Designing a minibinder against TsaE

A tryptophan sits in a loop of TsaE, with hydrophobic side chains and acidic residues nearby. This patch of the tRNA threonylcarbamoyladenosine biosynthesis protein, from a Saprospiraceae bacterium, is the site for a 77-residue helical minibinder. Every structure and binding effect described here is predicted by computer, not measured.

Target sequence: MKITEMLEVSLYMIKTYTICSVAEMHALPARLVEDFPGSTVWLLSGDLGAGKTTLVQGLAQHLHAADLVTSPTFSIVQPYLLPEDRWLYHLDLYRLKSAEEAIEIGIEDYLDSGEWCVVEWPELIEPWWLSGYLRLEIRIKTDGCREVSGQLVTLD

Starting binder: QSAKIKILRNFALDVFIFLQKMEKDGGKNKKEHRKMLKEMLKISKKMRKKFGKESPLIEQKLSNLDKVLEELLKELQ

Backbone model:
Amino acid sequence: MKITEMLEVSLYMIKTYTICSVAEMHALPARLVEDFPGSTVWLLSGDLGAGKTTLVQGLAQHLHAADLVTSPTFSIVQPYLLPEDRWLYHLDLYRLKSAEEAIEIGIEDYLDSGEWCVVEWPELIEPWWLSGYLRLEIRIKTDGCREVSGQLVTLD
Amino acid sequence: QSAKIKILRNFALDVFIFLQKMEKDGGKNKKEHRKMLKEMLKISKKMRKKFGKESPLIEQKLSNLDKVLEELLKELQ
């Protein structure tokens, strides 16, 4: 079996979504939860302005967060209270310079907590993160729509 | 439990941190870099042998890591 065939087996859980409005991006997380059930650690990549924060706001609303998620530009970690004393942690690593800084903020504890976690700008952690997650990538198309790809990354 | 994952993660993290520092050194300290890369590759291969059959993800990530380490060793010769 070739390495690419091993990747293709993992990639059988890849889905692509075309998103052409803020409203559609805000609604996308409900579809993602349905399409990738059980995945509560989301690693979210995309250029600045691609819609990452809008997607997180949509997830928070879908999960009935007590407060609306605001941009984490001034805070690396934004905790939001969910029903039944659960949590959504919105982590934005844009300003971090190194993996050591991610360790210092306790990234491992958040991602291992069993709570919802969405990590924007995950490039400092994904190469060494060996537990399961949903990999989301938002690409801006030439017509201004977004192509969002979701890939389940699992230990199984 | 997840003790195995934390051990492997800490190793992968150590390698990632080392590679970032090596990239910033701009080609200085080649002897020391080669020595560390060889040691990391040795450890990675032992970990794959011990844990790789338990998870395709672990095997894939460590195999990719090994390829990177091997390429860097060739470049530093």

The tryptophan is target W128. The binder's first helix lies against it, while its third helix reaches target L130 and the chain's end around L155. Each candidate makes substitutions in the reference, the best binder so far.

Candidate 1. Problem: Binder A12 rests against target W128. What does A12->L do? Solution: The modelled interface improves, and this becomes the reference. Leucine keeps W128 and also reaches target L130, probably covering hydrophobic surface that alanine leaves open.

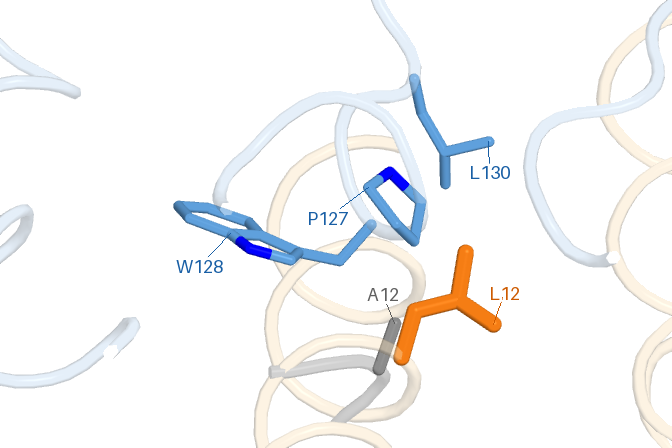
A12->L beside target W128 and L130, with the old side chain gray, the new one orange and the target blue. Dashes in these pictures mark polar contacts in a single prediction; the discussion ignores those that don't recur across predictions.

Candidate 2. Problem: Binder I17 leans on target E100, and binder Q20 grazes target I3, S98, A99 and L124. How do I17->V and Q20->L fare? Solution: The pair is predicted to impair binding, so the reference stays. Valine only brushes target A99 and E100, and leucine makes no lasting contact. Either loss could be responsible.

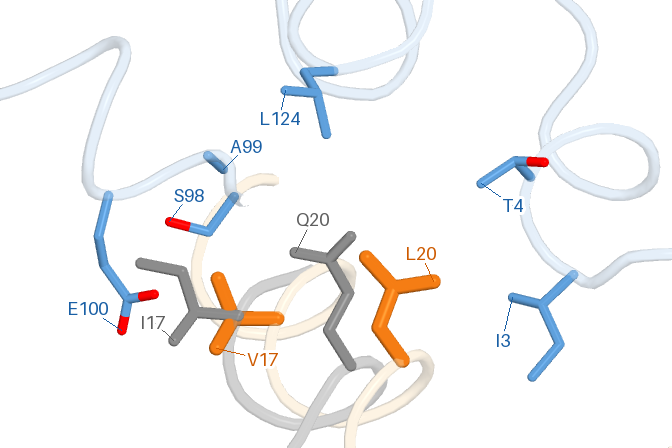
I17->V and Q20->L near target S98, A99 and E100.

Candidate 3. Problem: Binder K61 hydrogen-bonds to the backbone of target E126 and P127 and touches L130. Binder E23 grazes target I3, while binder D66 and L72 lack steady contacts. What comes of E23->D, K61->R, D66->I and L72->F? Solution: Predicted binding improves, and all four are kept. Arginine retains the backbone bonds and adds one to target Y133, plausibly through its broader set of hydrogen-bond donors. Binder D23 meets target I3, F72 meets target K2 and I3, and I66 stays clear, so the credit cannot be assigned.

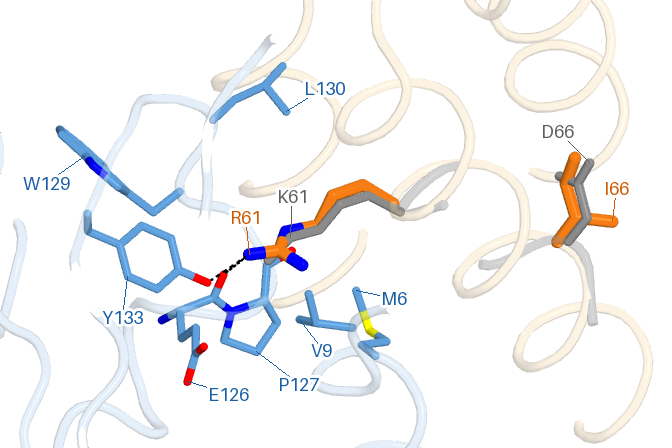
K61->R and D66->I with target E126, P127 and Y133.

Candidate 4. Problem: Binder R9 forms salt bridges with target E108 and D112 and lies along W128, W129 and L130. Binder L8 and I58 skim target L130, and binder N64 bonds to the backbone of target E8. What about L8->A, R9->E, I58->L and N64->T? Solution: The modelled interface deteriorates sharply, leaving no reliable placement for the binder. Glutamate facing two target acids is the likeliest cause, though it is not tested alone.

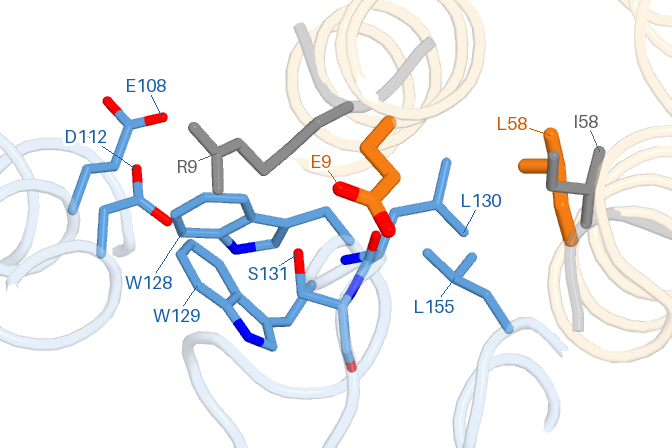
R9->E and I58->L overlaid on the reference pose, with target E108, D112 and L130.

Candidate 5. Problem: Binder L13 touches target I103 and W128, and binder F72 touches target K2 and I3. Where do L13->V and F72->M lead? Solution: They are predicted to impair binding greatly. Valine keeps both partners, but methionine only grazes target K2, and binder I5 loses target L130 and L155. A shorter, beta-branched residue at 13 may seat the helix differently.

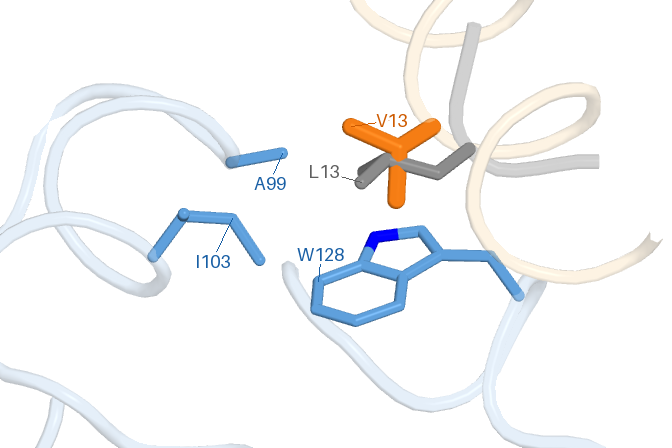
L13->V beside target I103 and W128.

Candidate 6. Problem: Binder I5 contacts target L130 and L155, binder I17 contacts target E100, and binder E71 lies against target K2, near E5. What follows from I5->Q, I17->A and E71->L? Solution: Predicted binding falls steeply, with no trustworthy pose. Placing polar glutamine against two leucines and trimming position 17 could both cost hydrophobic contact.

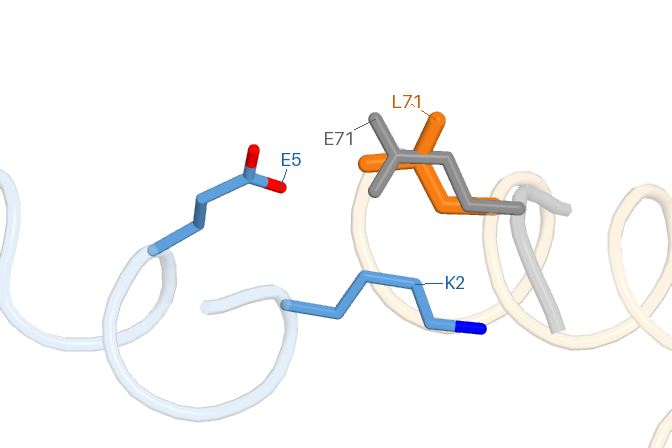
E71->L overlaid on the reference pose, with target K2 and E5.

Candidate 7. Problem: Binder R9 pairs with target E108 and D112 while lying against W128. What does R9->Y do alone? Solution: It is predicted to impair binding severely, and the binder cannot be placed with confidence. Tyrosine offers a ring but no positive charge, which suggests that the salt bridges anchor the interface.

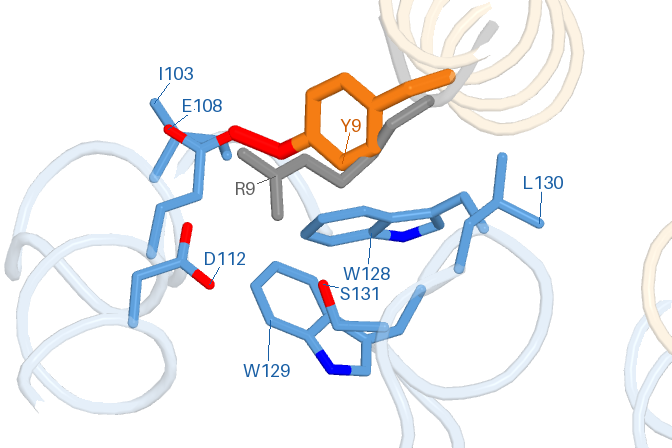
R9->Y among target E108, D112 and W128.

Candidate 8. Problem: Binder K21 forms a salt bridge with target E100. How does K21->E fare? Solution: The modelled interface is about as good as before, and the reference stays. Two negative charges now sit close together, while binder Q60 gains a hydrogen bond to target S10. The original bridge probably contributes little, as is common where water screens the charges.

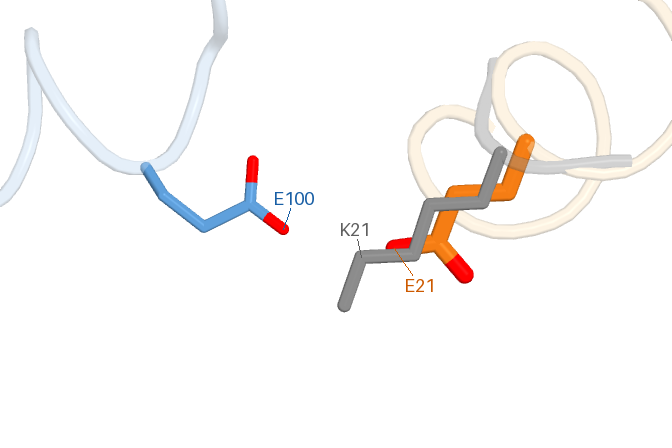
K21->E beside target E100.

Candidate 9. Problem: Binder S55, in a loop, touches target L155 and hydrogen-bonds to its backbone. What happens with S55->Y? Solution: Predicted binding hardly changes, so the substitution is dropped. Tyrosine loses the bond but still touches target L155, which binder I58 now also contacts. Extra packing may offset the loss.

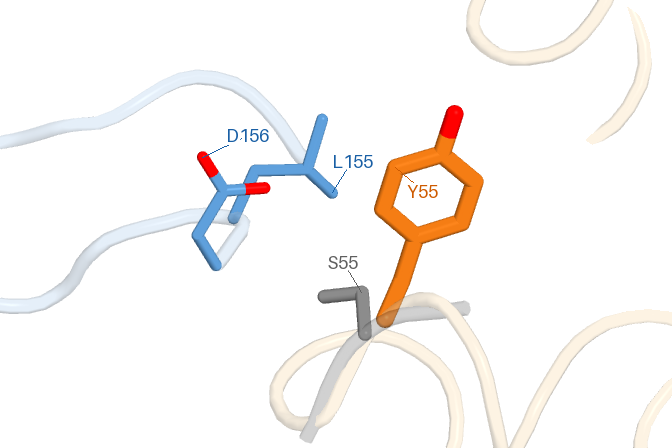
S55->Y beside target L155 and D156.

Candidate 10. Problem: Binder L8 skims target L130, and binder L65 rests on target M6. What do L8->V and L65->M bring? Solution: The modelled interface improves, making this the reference. Valine settles against target L130, while methionine has no steady partner. Binder F16 also leaves target M6, and binder E71 no longer sits near the like-charged target E5. A snugger fit at 8 is one possible explanation.

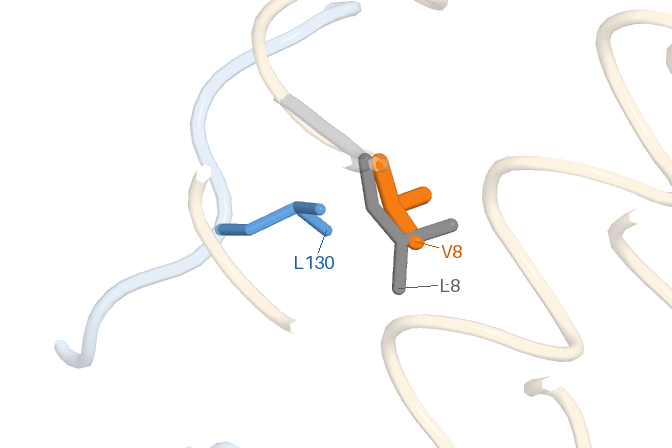
L8->V beside target L130.

Candidate 11. Problem: Binder L13 contacts target I103 and W128, binder K21 pairs with target E100, and binder M65 has no regular contact. How do L13->V, K21->R and M65->K fare? Solution: Together they are predicted to impair binding greatly. Each position keeps its former partners, or lack of them, so the contacts do not explain the drop. Suspicion falls on valine at 13, shared with candidate 5.

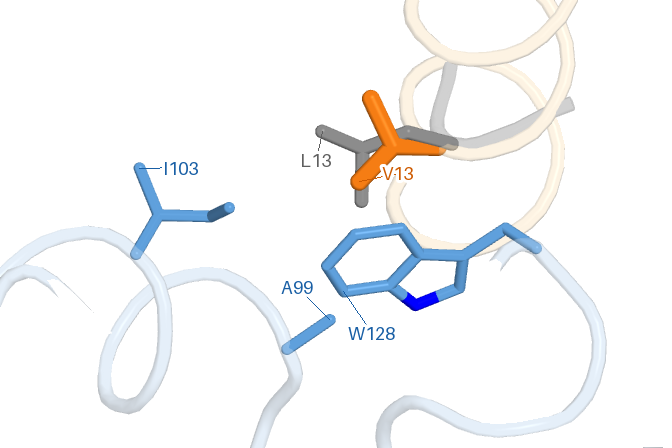
L13->V with target A99, I103 and W128.

Candidate 12. Problem: Binder L57 nestles among target L130, V153, T154 and L155. Binder L13 meets target I103 and W128, and binder E71 brushes target M6. What about L13->I, L57->Y and E71->K? Solution: The modelled interface deteriorates badly, and no dependable pose emerges. Tyrosine may be too bulky at 57, or isoleucine may bring the same branching problem as valine at 13.

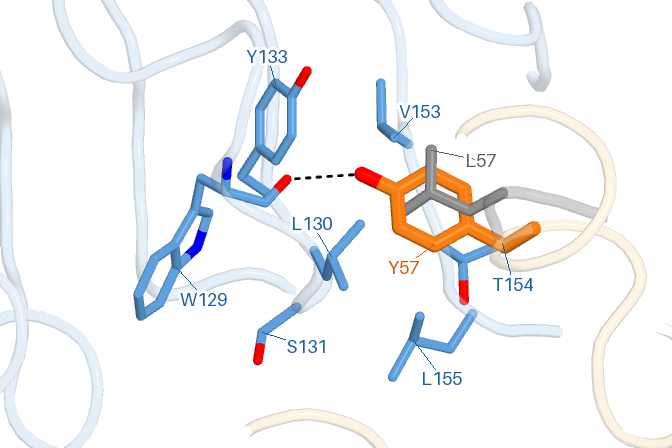
L57->Y among target L130, V153 and L155.

Candidate 13. Problem: Binder F16 spans target I3, A99, L124, P127 and W128. Binder L57 sits by target L130 and V153, and binder D23 now lacks a steady contact. What results from F16->Y, D23->Y and L57->R? Solution: Predicted binding is far weaker, with the binder's position uncertain. A hydroxyl at 16 and a charge at 57 would both bring polar groups into largely hydrophobic surroundings, so either could be costly.

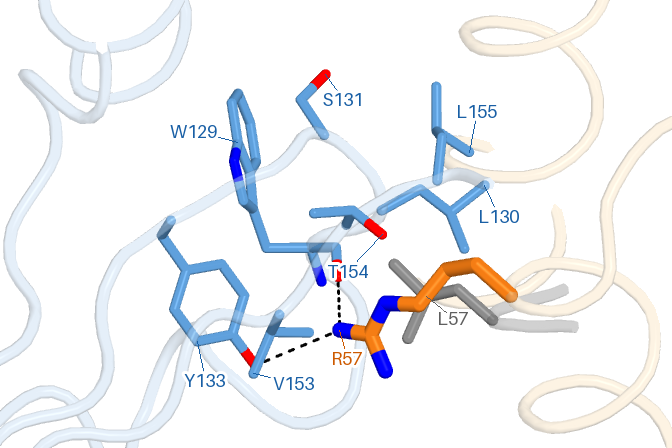
L57->R among target L130, V153 and L155.

Candidate 14. Problem: Binder R9, L12 and L13 all touch target W128, with R9 also bridging to target E108 and D112. Binder I58 contacts target L130. Where do R9->F, L12->P, L13->F and I58->L lead? Solution: The set is predicted to impair binding severely and yields no credible pose. Phenylalanine at 9 cannot form salt bridges, proline tends to break helices, and a ring at 13 may crowd its neighbours.

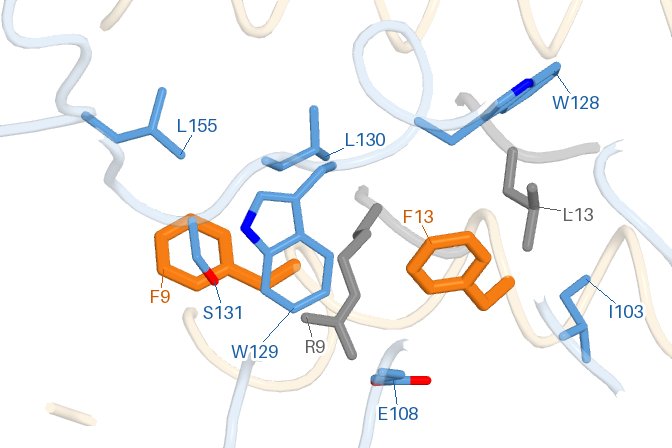
R9->F and L13->F near target I103, E108 and W128.

Candidate 15. Problem: Binder R61 hydrogen-bonds to target Y133 and the backbone of E126 and W129. Binder I5 and V8 touch target L130, and binder I17 touches target E100. What do I5->L, V8->A, I17->V and R61->E do? Solution: The modelled interface deteriorates drastically, with no reliable docking. Glutamate cannot donate hydrogen bonds to backbone carbonyls as arginine does, although the other substitutions may share the blame.

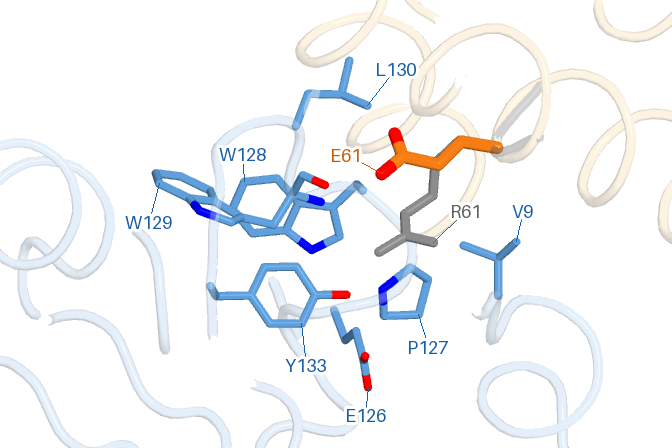
R61->E overlaid on the reference pose, with target E126, W129 and Y133.

Candidate 16. Problem: Binder V68 touches target M6, while binder M22 and M36 have no lasting target contact. How do M22->V, M36->K and V68->T fare? Solution: They are predicted to improve binding, and all three are kept. None of the new residues steadily touches the target, so the contacts leave this gain unexplained.

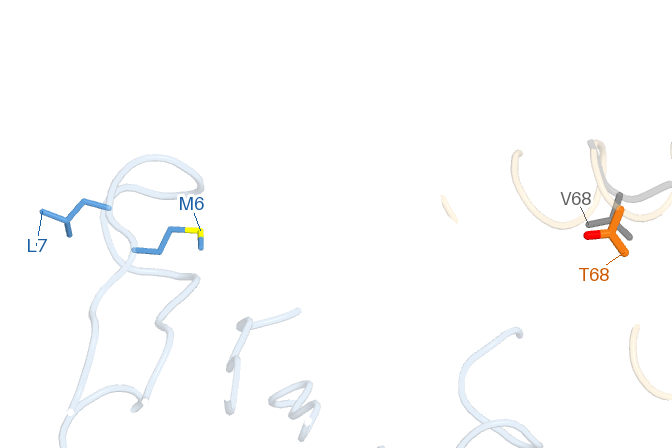
V68->T near target M6 and L7.

Candidate 16 is the best design overall, carrying the substitutions from candidates 1, 3 and 10 along with its own. Its modelled interface is confident and far better than the starting one.

Final binder: QSAKIKIVRNFLLDVFIFLQKVDKDGGKNKKEHRKKLKEMLKISKKMRKKFGKESPLIEQRLSNMIKTLEEFLKELQ

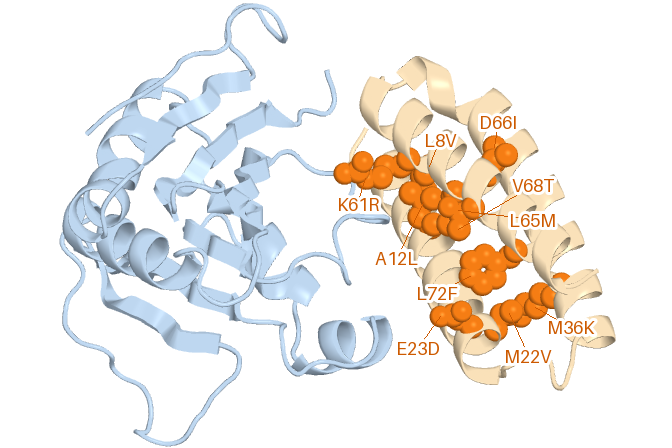
The final complex, with the target pale blue, the binder pale orange and side chains that differ from the start as orange spheres.

The predictions favor a hydrophobic face around target W128 and L130, flanked by two arginines. Binder R9 supplies positive charge for target E108 and D112, and binder R61 donates hydrogen bonds to the loop backbone and target Y133. Binder L12, L13 and F16 surround the tryptophan, while binder I5, V8, L57 and I58 cover target L130 with aliphatic side chains. Binder positions 21 and 55 appear more forgiving.

The clearest thing to avoid is losing the charge at 9. The predictions also discourage beta-branching at 13, shortening I17, polar or bulky replacements for L57, and an acid at 61, though these warnings come only from combined substitutions.